Q: The target is peptidase M15A from Synergistales, possibly a single domain of it: MDDNDIRIAPHFSLREFQCPCCLTVRLQPELLSRLEALRGRWGPLRITSGYRCPRHNSEVGGVPRSRHMKGAAADVVVSRNRQELFCAVAREEGFESILPYRDRGFVHLAV

The starting binder is an antibody Fv: VH: QVQLQQSGAELARPGASVKLSCKATGYTFTDYLIQWVKQRPGQGMEWIGAISPDTGNTRYTQKFKGKATLTADKSSSTAFMQLRSLASEDSAVYYCARIRFINDPPYFAYWGQGTTLTVSS VL: QAVVTQESALTTSPGETVTLTCRSSTGSVADLIFVNWVQEKPDHLFTGLIGGATNRAPGVPARFSGSLIGDKAALTITGAQTEDEAIYFCALDDHHIYVFGGGTKLTVL

How does it sit?

A: Every structure and outcome here is computed, not measured. Numbering runs sequentially along each chain, and residues without a chain name are the target's. The heavy-chain CDRs cover the Pro20 to Leu23 loop and form salt bridges with Arg55 and Arg104. The light-chain CDRs lie against Arg15, Arg46 and Val77. This design is the first template, which each step must beat.

Q: Heavy-chain Asp54 pairs with Arg55, while heavy-chain Asn57 hydrogen-bonds to the Cys22 backbone and rests on Leu23. Does D54N/N57W favour or disfavour binding?

A: It is predicted to disfavour binding strongly, leaving no reliable pose. Losing the charge or crowding the loop with tryptophan could each be responsible.

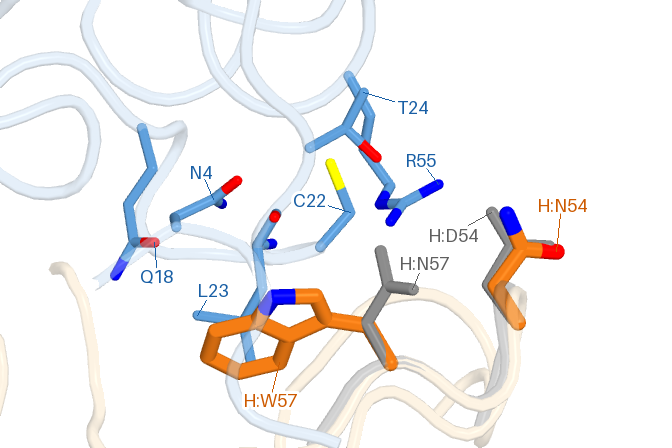
Heavy-chain D54N/N57W overlaid on the earlier pose near Cys22, Leu23 and Arg55, with old side chains gray, new ones orange and target residues blue. In every panel, a dashed line is a polar contact in that particular model; some don't hold up in repeat predictions, and the text doesn't count them.

Q: Light-chain Asp93 hydrogen-bonds through its backbone to Arg46, and light-chain His96 touches Pro20 and bonds to the Gln18 backbone. Does D93Q/H96I gain or lose affinity?

A: It loses much of its predicted affinity, and its placement becomes uncertain. Isoleucine cannot make histidine's side-chain hydrogen bonds, which may contribute.

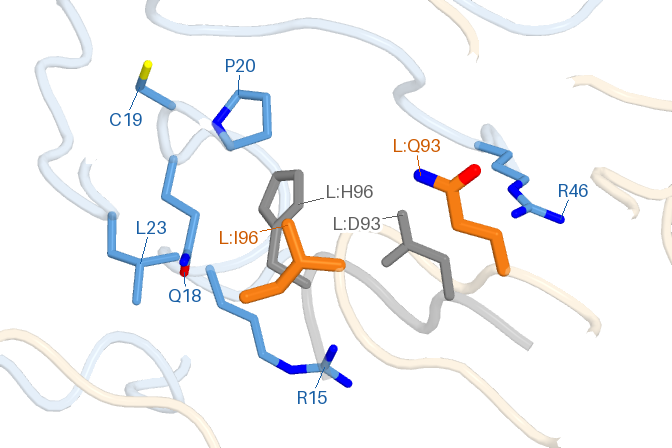
Light-chain D93Q/H96I near Gln18, Pro20 and Arg46.

Q: Heavy-chain Asp104 forms a salt bridge with Arg104. Suppose D104T were introduced?

A: Little change is expected, so the template stays. Threonine makes no lasting contact, while light-chain His95 gains a bond to the Ile47 backbone. That salt bridge seems dispensable.

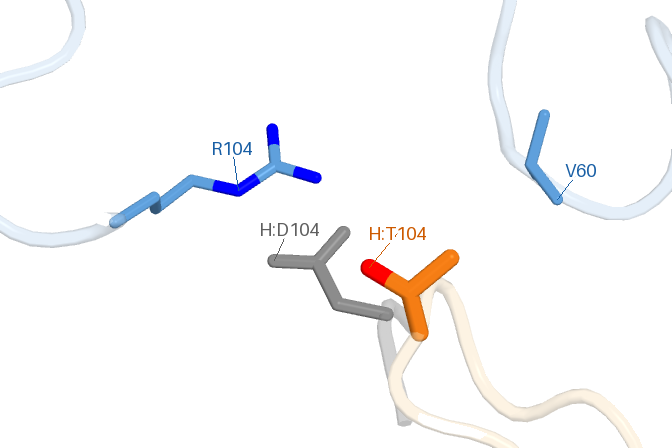
Heavy-chain D104T with Val60 and Arg104.

Q: Heavy-chain Ala50 grazes Leu23, and light-chain Ile97 leans on Arg15. Heavy-chain A50Q with light-chain I97E: keep or cut?

A: Cut; predicted binding is far worse, with no dependable pose. Glutamate might seem suited to arginine, but it sacrifices a hydrophobic side chain, and glutamine may not fit beside Leu23.

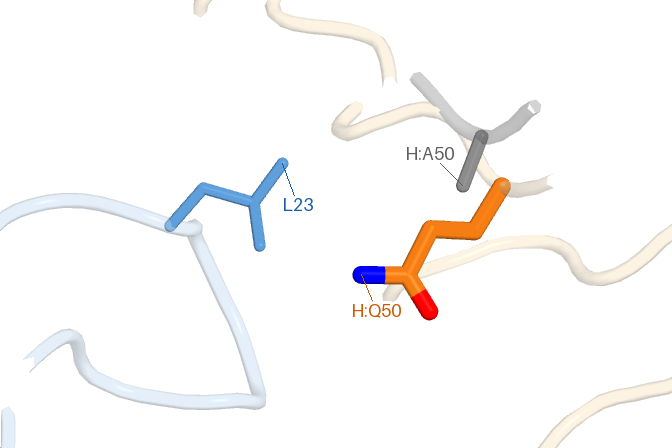
Heavy-chain A50Q beside Leu23.

Q: Heavy-chain Ser52 and Asn57 both contact Cys22, and the backbone of light-chain Asp94 bonds to Arg15. What is the impact of heavy-chain S52E/N57D with light-chain D94N?

A: Computed binding strength falls sharply, and no convincing pose emerges. Adding negative charges beside an uncharged stretch of loop is one plausible cause.

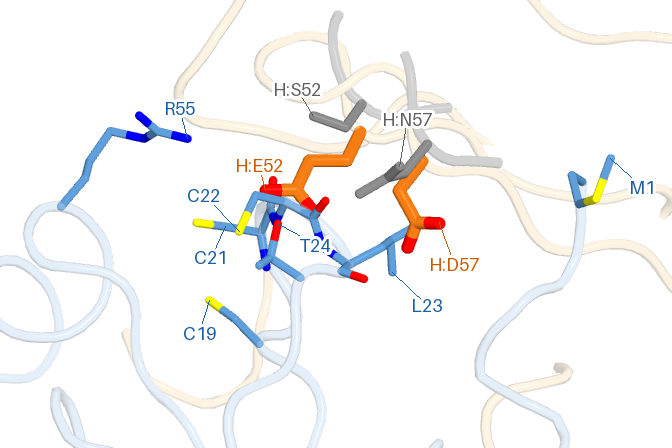
Heavy-chain S52E/N57D overlaid on the earlier pose near Cys21, Cys22 and Leu23.

Q: Heavy-chain Pro105 has no regular contact, light-chain Ala30 brushes Arg46, and light-chain Phe34 lies against Arg46, Thr48 and Val77. Does heavy-chain P105F with light-chain A30E/F34L favour binding?

A: It does in the predictions, and becomes the template. Heavy-chain Phe105 meets Phe106. Light-chain Glu30 hydrogen-bonds to Ser79 and pairs with Arg82, light-chain Leu34 touches only Arg46, and light-chain Asp31 gains a salt bridge to Arg46. Aromatic packing and charge pairing may both help, though this step cannot separate them.

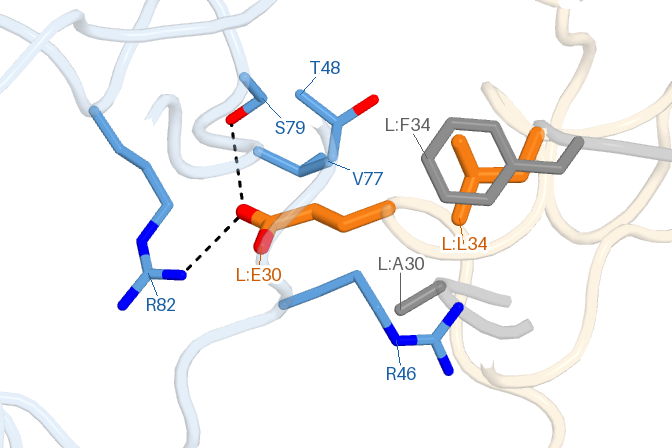
Light-chain A30E/F34L with Arg46, Val77, Ser79 and Arg82.

Q: Light-chain Leu34 now rests on Arg46. Does the reversal, L34F, gain or lose affinity?

A: It loses predicted affinity, so leucine stays. The ring regains Thr48 and Val77, but light-chain Glu30 lets go of Ser79. The smaller residue apparently lets its neighbours settle better.

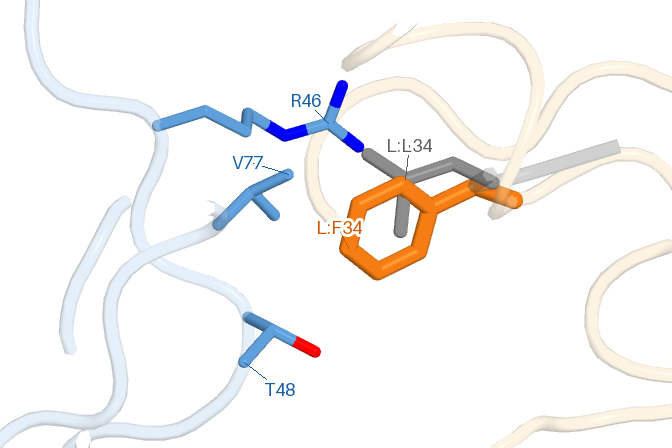
Light-chain L34F with Arg46, Thr48 and Val77.

Q: Heavy-chain Leu33 presses against Pro20 through Leu23. What would L33A do?

A: Binding is expected to improve greatly, making this the new template. Alanine's backbone hydrogen-bonds to that of Cys21. Heavy-chain Ser52 reaches Leu23, heavy-chain Arg59 bonds to the Asp2 backbone, and heavy-chain Asp54 recovers its salt bridge with Arg55. Leucine was probably holding the loop too far away.

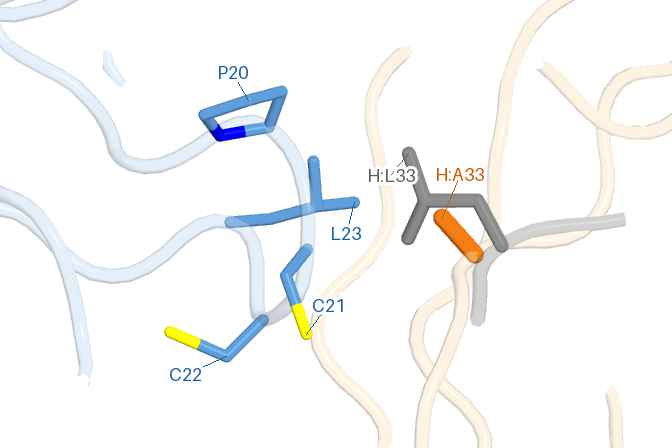
Heavy-chain L33A beside Pro20, Cys21, Cys22 and Leu23.

Q: Heavy-chain Thr55 bonds to the Cys22 backbone, and heavy-chain Asn103 touches Arg104. What is your call on T55P/N103L?

A: Cut; modelled binding worsens. Leucine still touches Arg104, but proline merely rests on Cys22, and heavy-chain Asp54 loses Arg55. Proline cannot donate a hydrogen bond, which may account for some of the loss.

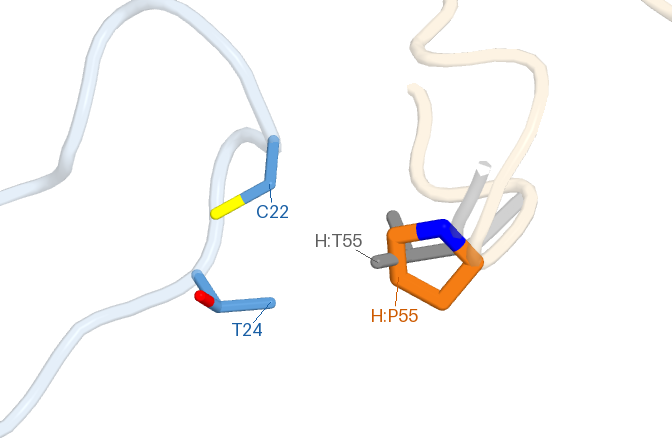
Heavy-chain T55P with Cys22 and Thr24.

Q: Light-chain Glu30 holds Ser79 and Arg82. How does E30T affect binding strength?

A: Predicted strength decreases. Threonine finds no stable partner, and light-chain Asp31 loses Arg46. Glutamate's reach and charge appear to anchor this loop.

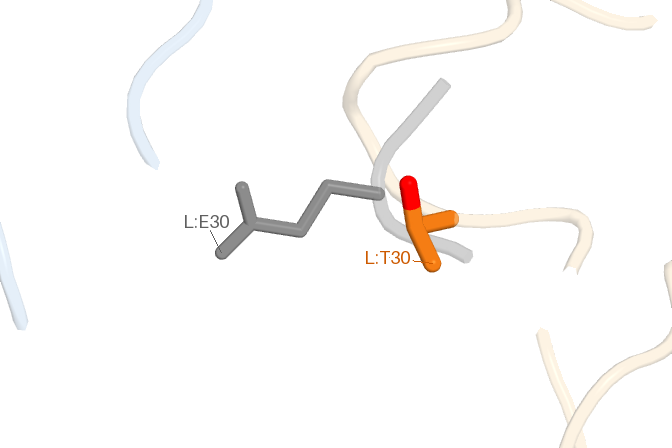
Light-chain E30T, with the old binder overlaid on the new pose and no target residue close enough to draw.

Q: Heavy-chain Asn103 contacts Arg104, and light-chain Asp94 now pairs with Arg46. Is heavy-chain N103Q with light-chain D94W favourable?

A: It is predicted to disfavour binding. Glutamine hardly reaches Arg104, tryptophan lies against Arg46 without a charge to offer, and light-chain His95 loses its bond to Arg46. Weaker polar attraction there is a possible reason.

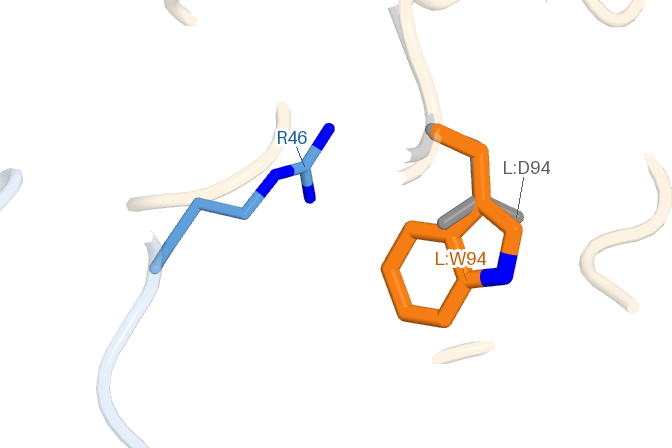
Light-chain D94W beside Arg46.

Q: Heavy-chain Tyr32 sits against Glu59, and heavy-chain Asn103 against Arg104. Does Y32H/N103F gain or lose affinity?

A: It gains predicted affinity and becomes the template. Histidine only skims Cys21 and Glu59, while phenylalanine packs against Arg104. Heavy-chain Asp104 trades Arg104 for Arg52 and bonds to Thr48. Aromatic rings often suit arginine, but either substitution could be behind the gain.

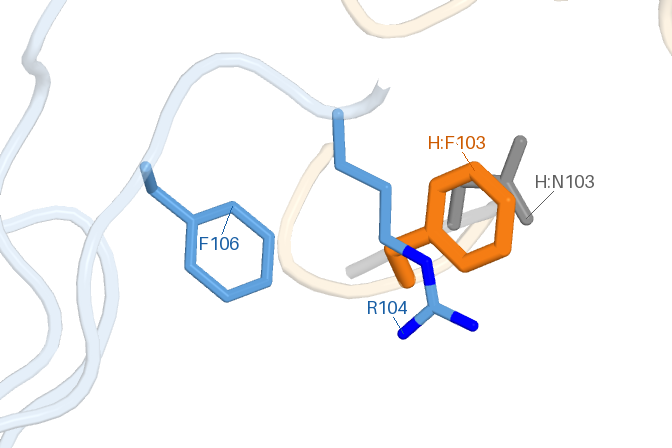
Heavy-chain N103F with Arg104 and Phe106.

Q: Heavy-chain Ser52 touches Cys22 and Leu23. Heavy-chain Asp104 engages Thr48, Arg52 and Phe106, close to the like-charged Asp75. Suppose S52T/D104Y were introduced?

A: Binding is expected to weaken greatly. Threonine keeps serine's contacts, and tyrosine lies against Arg52, Val60 and Phe106 without a salt bridge. Heavy-chain Thr55 and Asn57 lose their bonds to Cys22 and Thr24, respectively. Extra bulk at either site may displace the heavy chain.

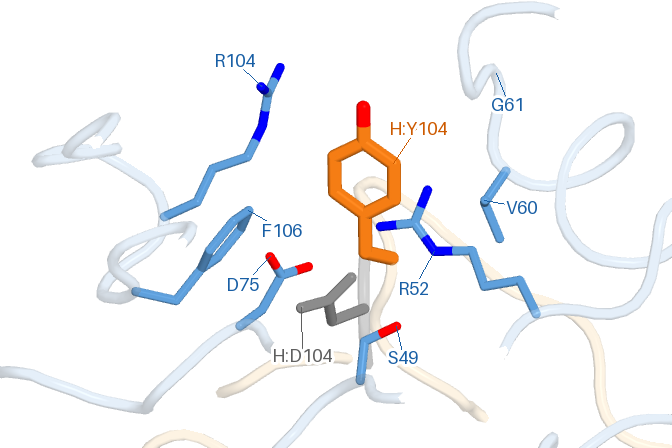
Heavy-chain D104Y with Arg52, Val60, Asp75 and Phe106.

Q: Heavy-chain Asp31 pairs with Arg55, and heavy-chain Ala33 now just grazes Pro20 and Cys21. Keep or cut D31I/A33F?

A: Cut; predicted binding worsens severely. Isoleucine touches Arg55 without pairing. Phenylalanine meets Cys21 and Leu23, while heavy-chain Ser52 and Thr55 lose their hold on that loop. This fits crowding at position 33, though the missing charge may also matter.

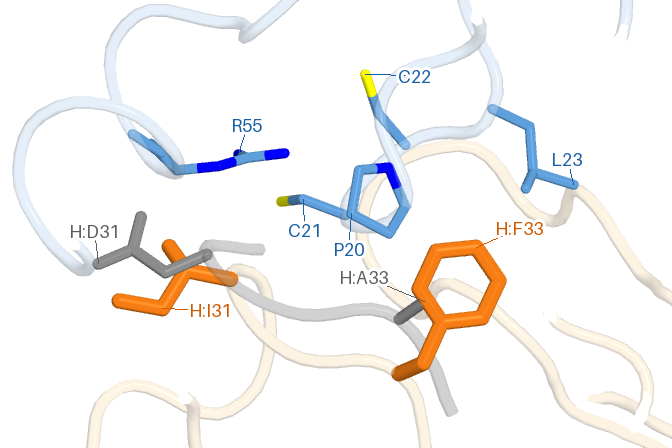
Heavy-chain D31I/A33F with Cys21, Leu23 and Arg55.

Q: Heavy-chain Ala50 barely reaches Leu23, heavy-chain Asp54 pairs with Arg55, and heavy-chain Phe101 covers Pro20, His56 and Val60. What is the impact of A50T/D54F/F101A?

A: Computed binding strength drops steeply. Threonine packs against Leu23 and the new phenylalanine against Arg55, while alanine offers only a backbone bond to Glu59. These probably cannot replace a salt bridge and a well-seated ring.

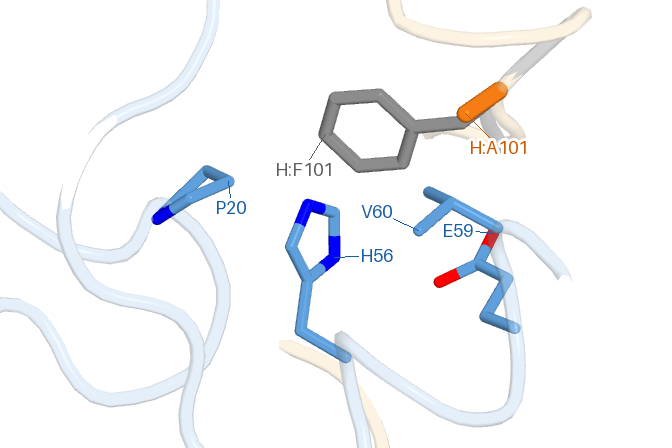
Heavy-chain F101A with Pro20, His56, Glu59 and Val60.

Q: Light-chain Asp31 pairs with Arg46, and light-chain Ile33 rests on Val77 and Gly105. Does D31Q/I33H favour or disfavour binding?

A: It disfavours binding in the predictions. Glutamine scarcely touches Arg46, histidine keeps only Val77, and light-chain Glu30 loses a bond to Ser79. Light-chain Asp93 picks up a salt bridge to Arg46, apparently too little to compensate.

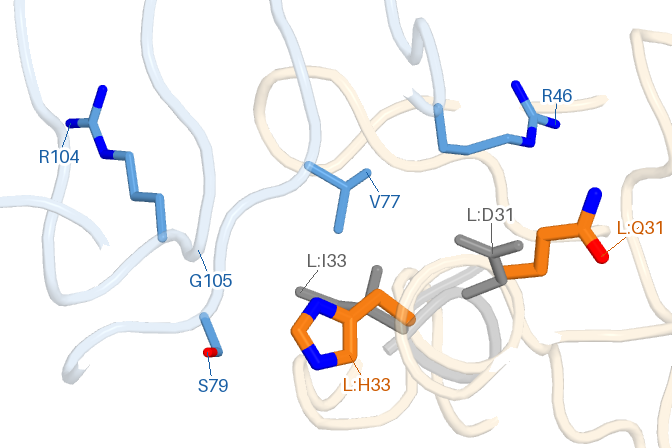
Light-chain D31Q/I33H with Arg46, Val77 and Gly105.

Q: Which design comes out best?

A: The one carrying heavy-chain Y32H/L33A/N103F/P105F and light-chain A30E/F34L. It is predicted to bind far better than the start, with a confidently modelled interface.

Its sequence is: VH: QVQLQQSGAELARPGASVKLSCKATGYTFTDHAIQWVKQRPGQGMEWIGAISPDTGNTRYTQKFKGKATLTADKSSSTAFMQLRSLASEDSAVYYCARIRFIFDFPYFAYWGQGTTLTVSS VL: QAVVTQESALTTSPGETVTLTCRSSTGSVEDLILVNWVQEKPDHLFTGLIGGATNRAPGVPARFSGSLIGDKAALTITGAQTEDEAIYFCALDDHHIYVFGGGTKLTVL

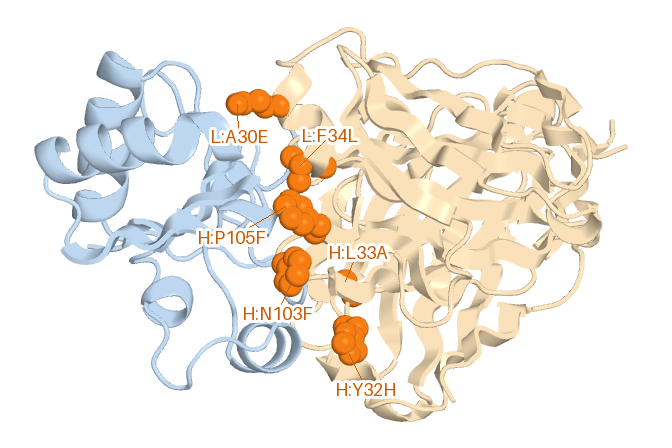
The final complex, with the target pale blue, the binder pale orange and side chains that differ from the start as orange spheres.

Q: What does this target want from a binder?

A: The predictions favour acidic side chains facing its arginines: light-chain Glu30 at Arg82, light-chain Asp31 and Asp94 at Arg46, and heavy-chain Asp31 and Asp54 at Arg55. Around the Pro20 to Leu23 loop, they favour small heavy-chain residues at 33, 50 and 52, with hydrogen-bonding Thr55 and Asn57. The best design also sets heavy-chain Phe101 against Pro20, His56 and Val60, and heavy-chain Phe103 and Phe105 against Arg104, the latter reaching Phe106 too.

The clearest preferences, each tested alone, are alanine over leucine at heavy-chain 33, glutamate over threonine at light-chain 30, and leucine over phenylalanine at light-chain 34. The rest are less certain, and the charge on heavy-chain Asp104 seems optional in the starting design. The predictions argue against crowding the Cys21 and Cys22 loop, neutralising the acids facing Arg46, Arg55 and Arg82, and assuming that a larger side chain helps because it touches more.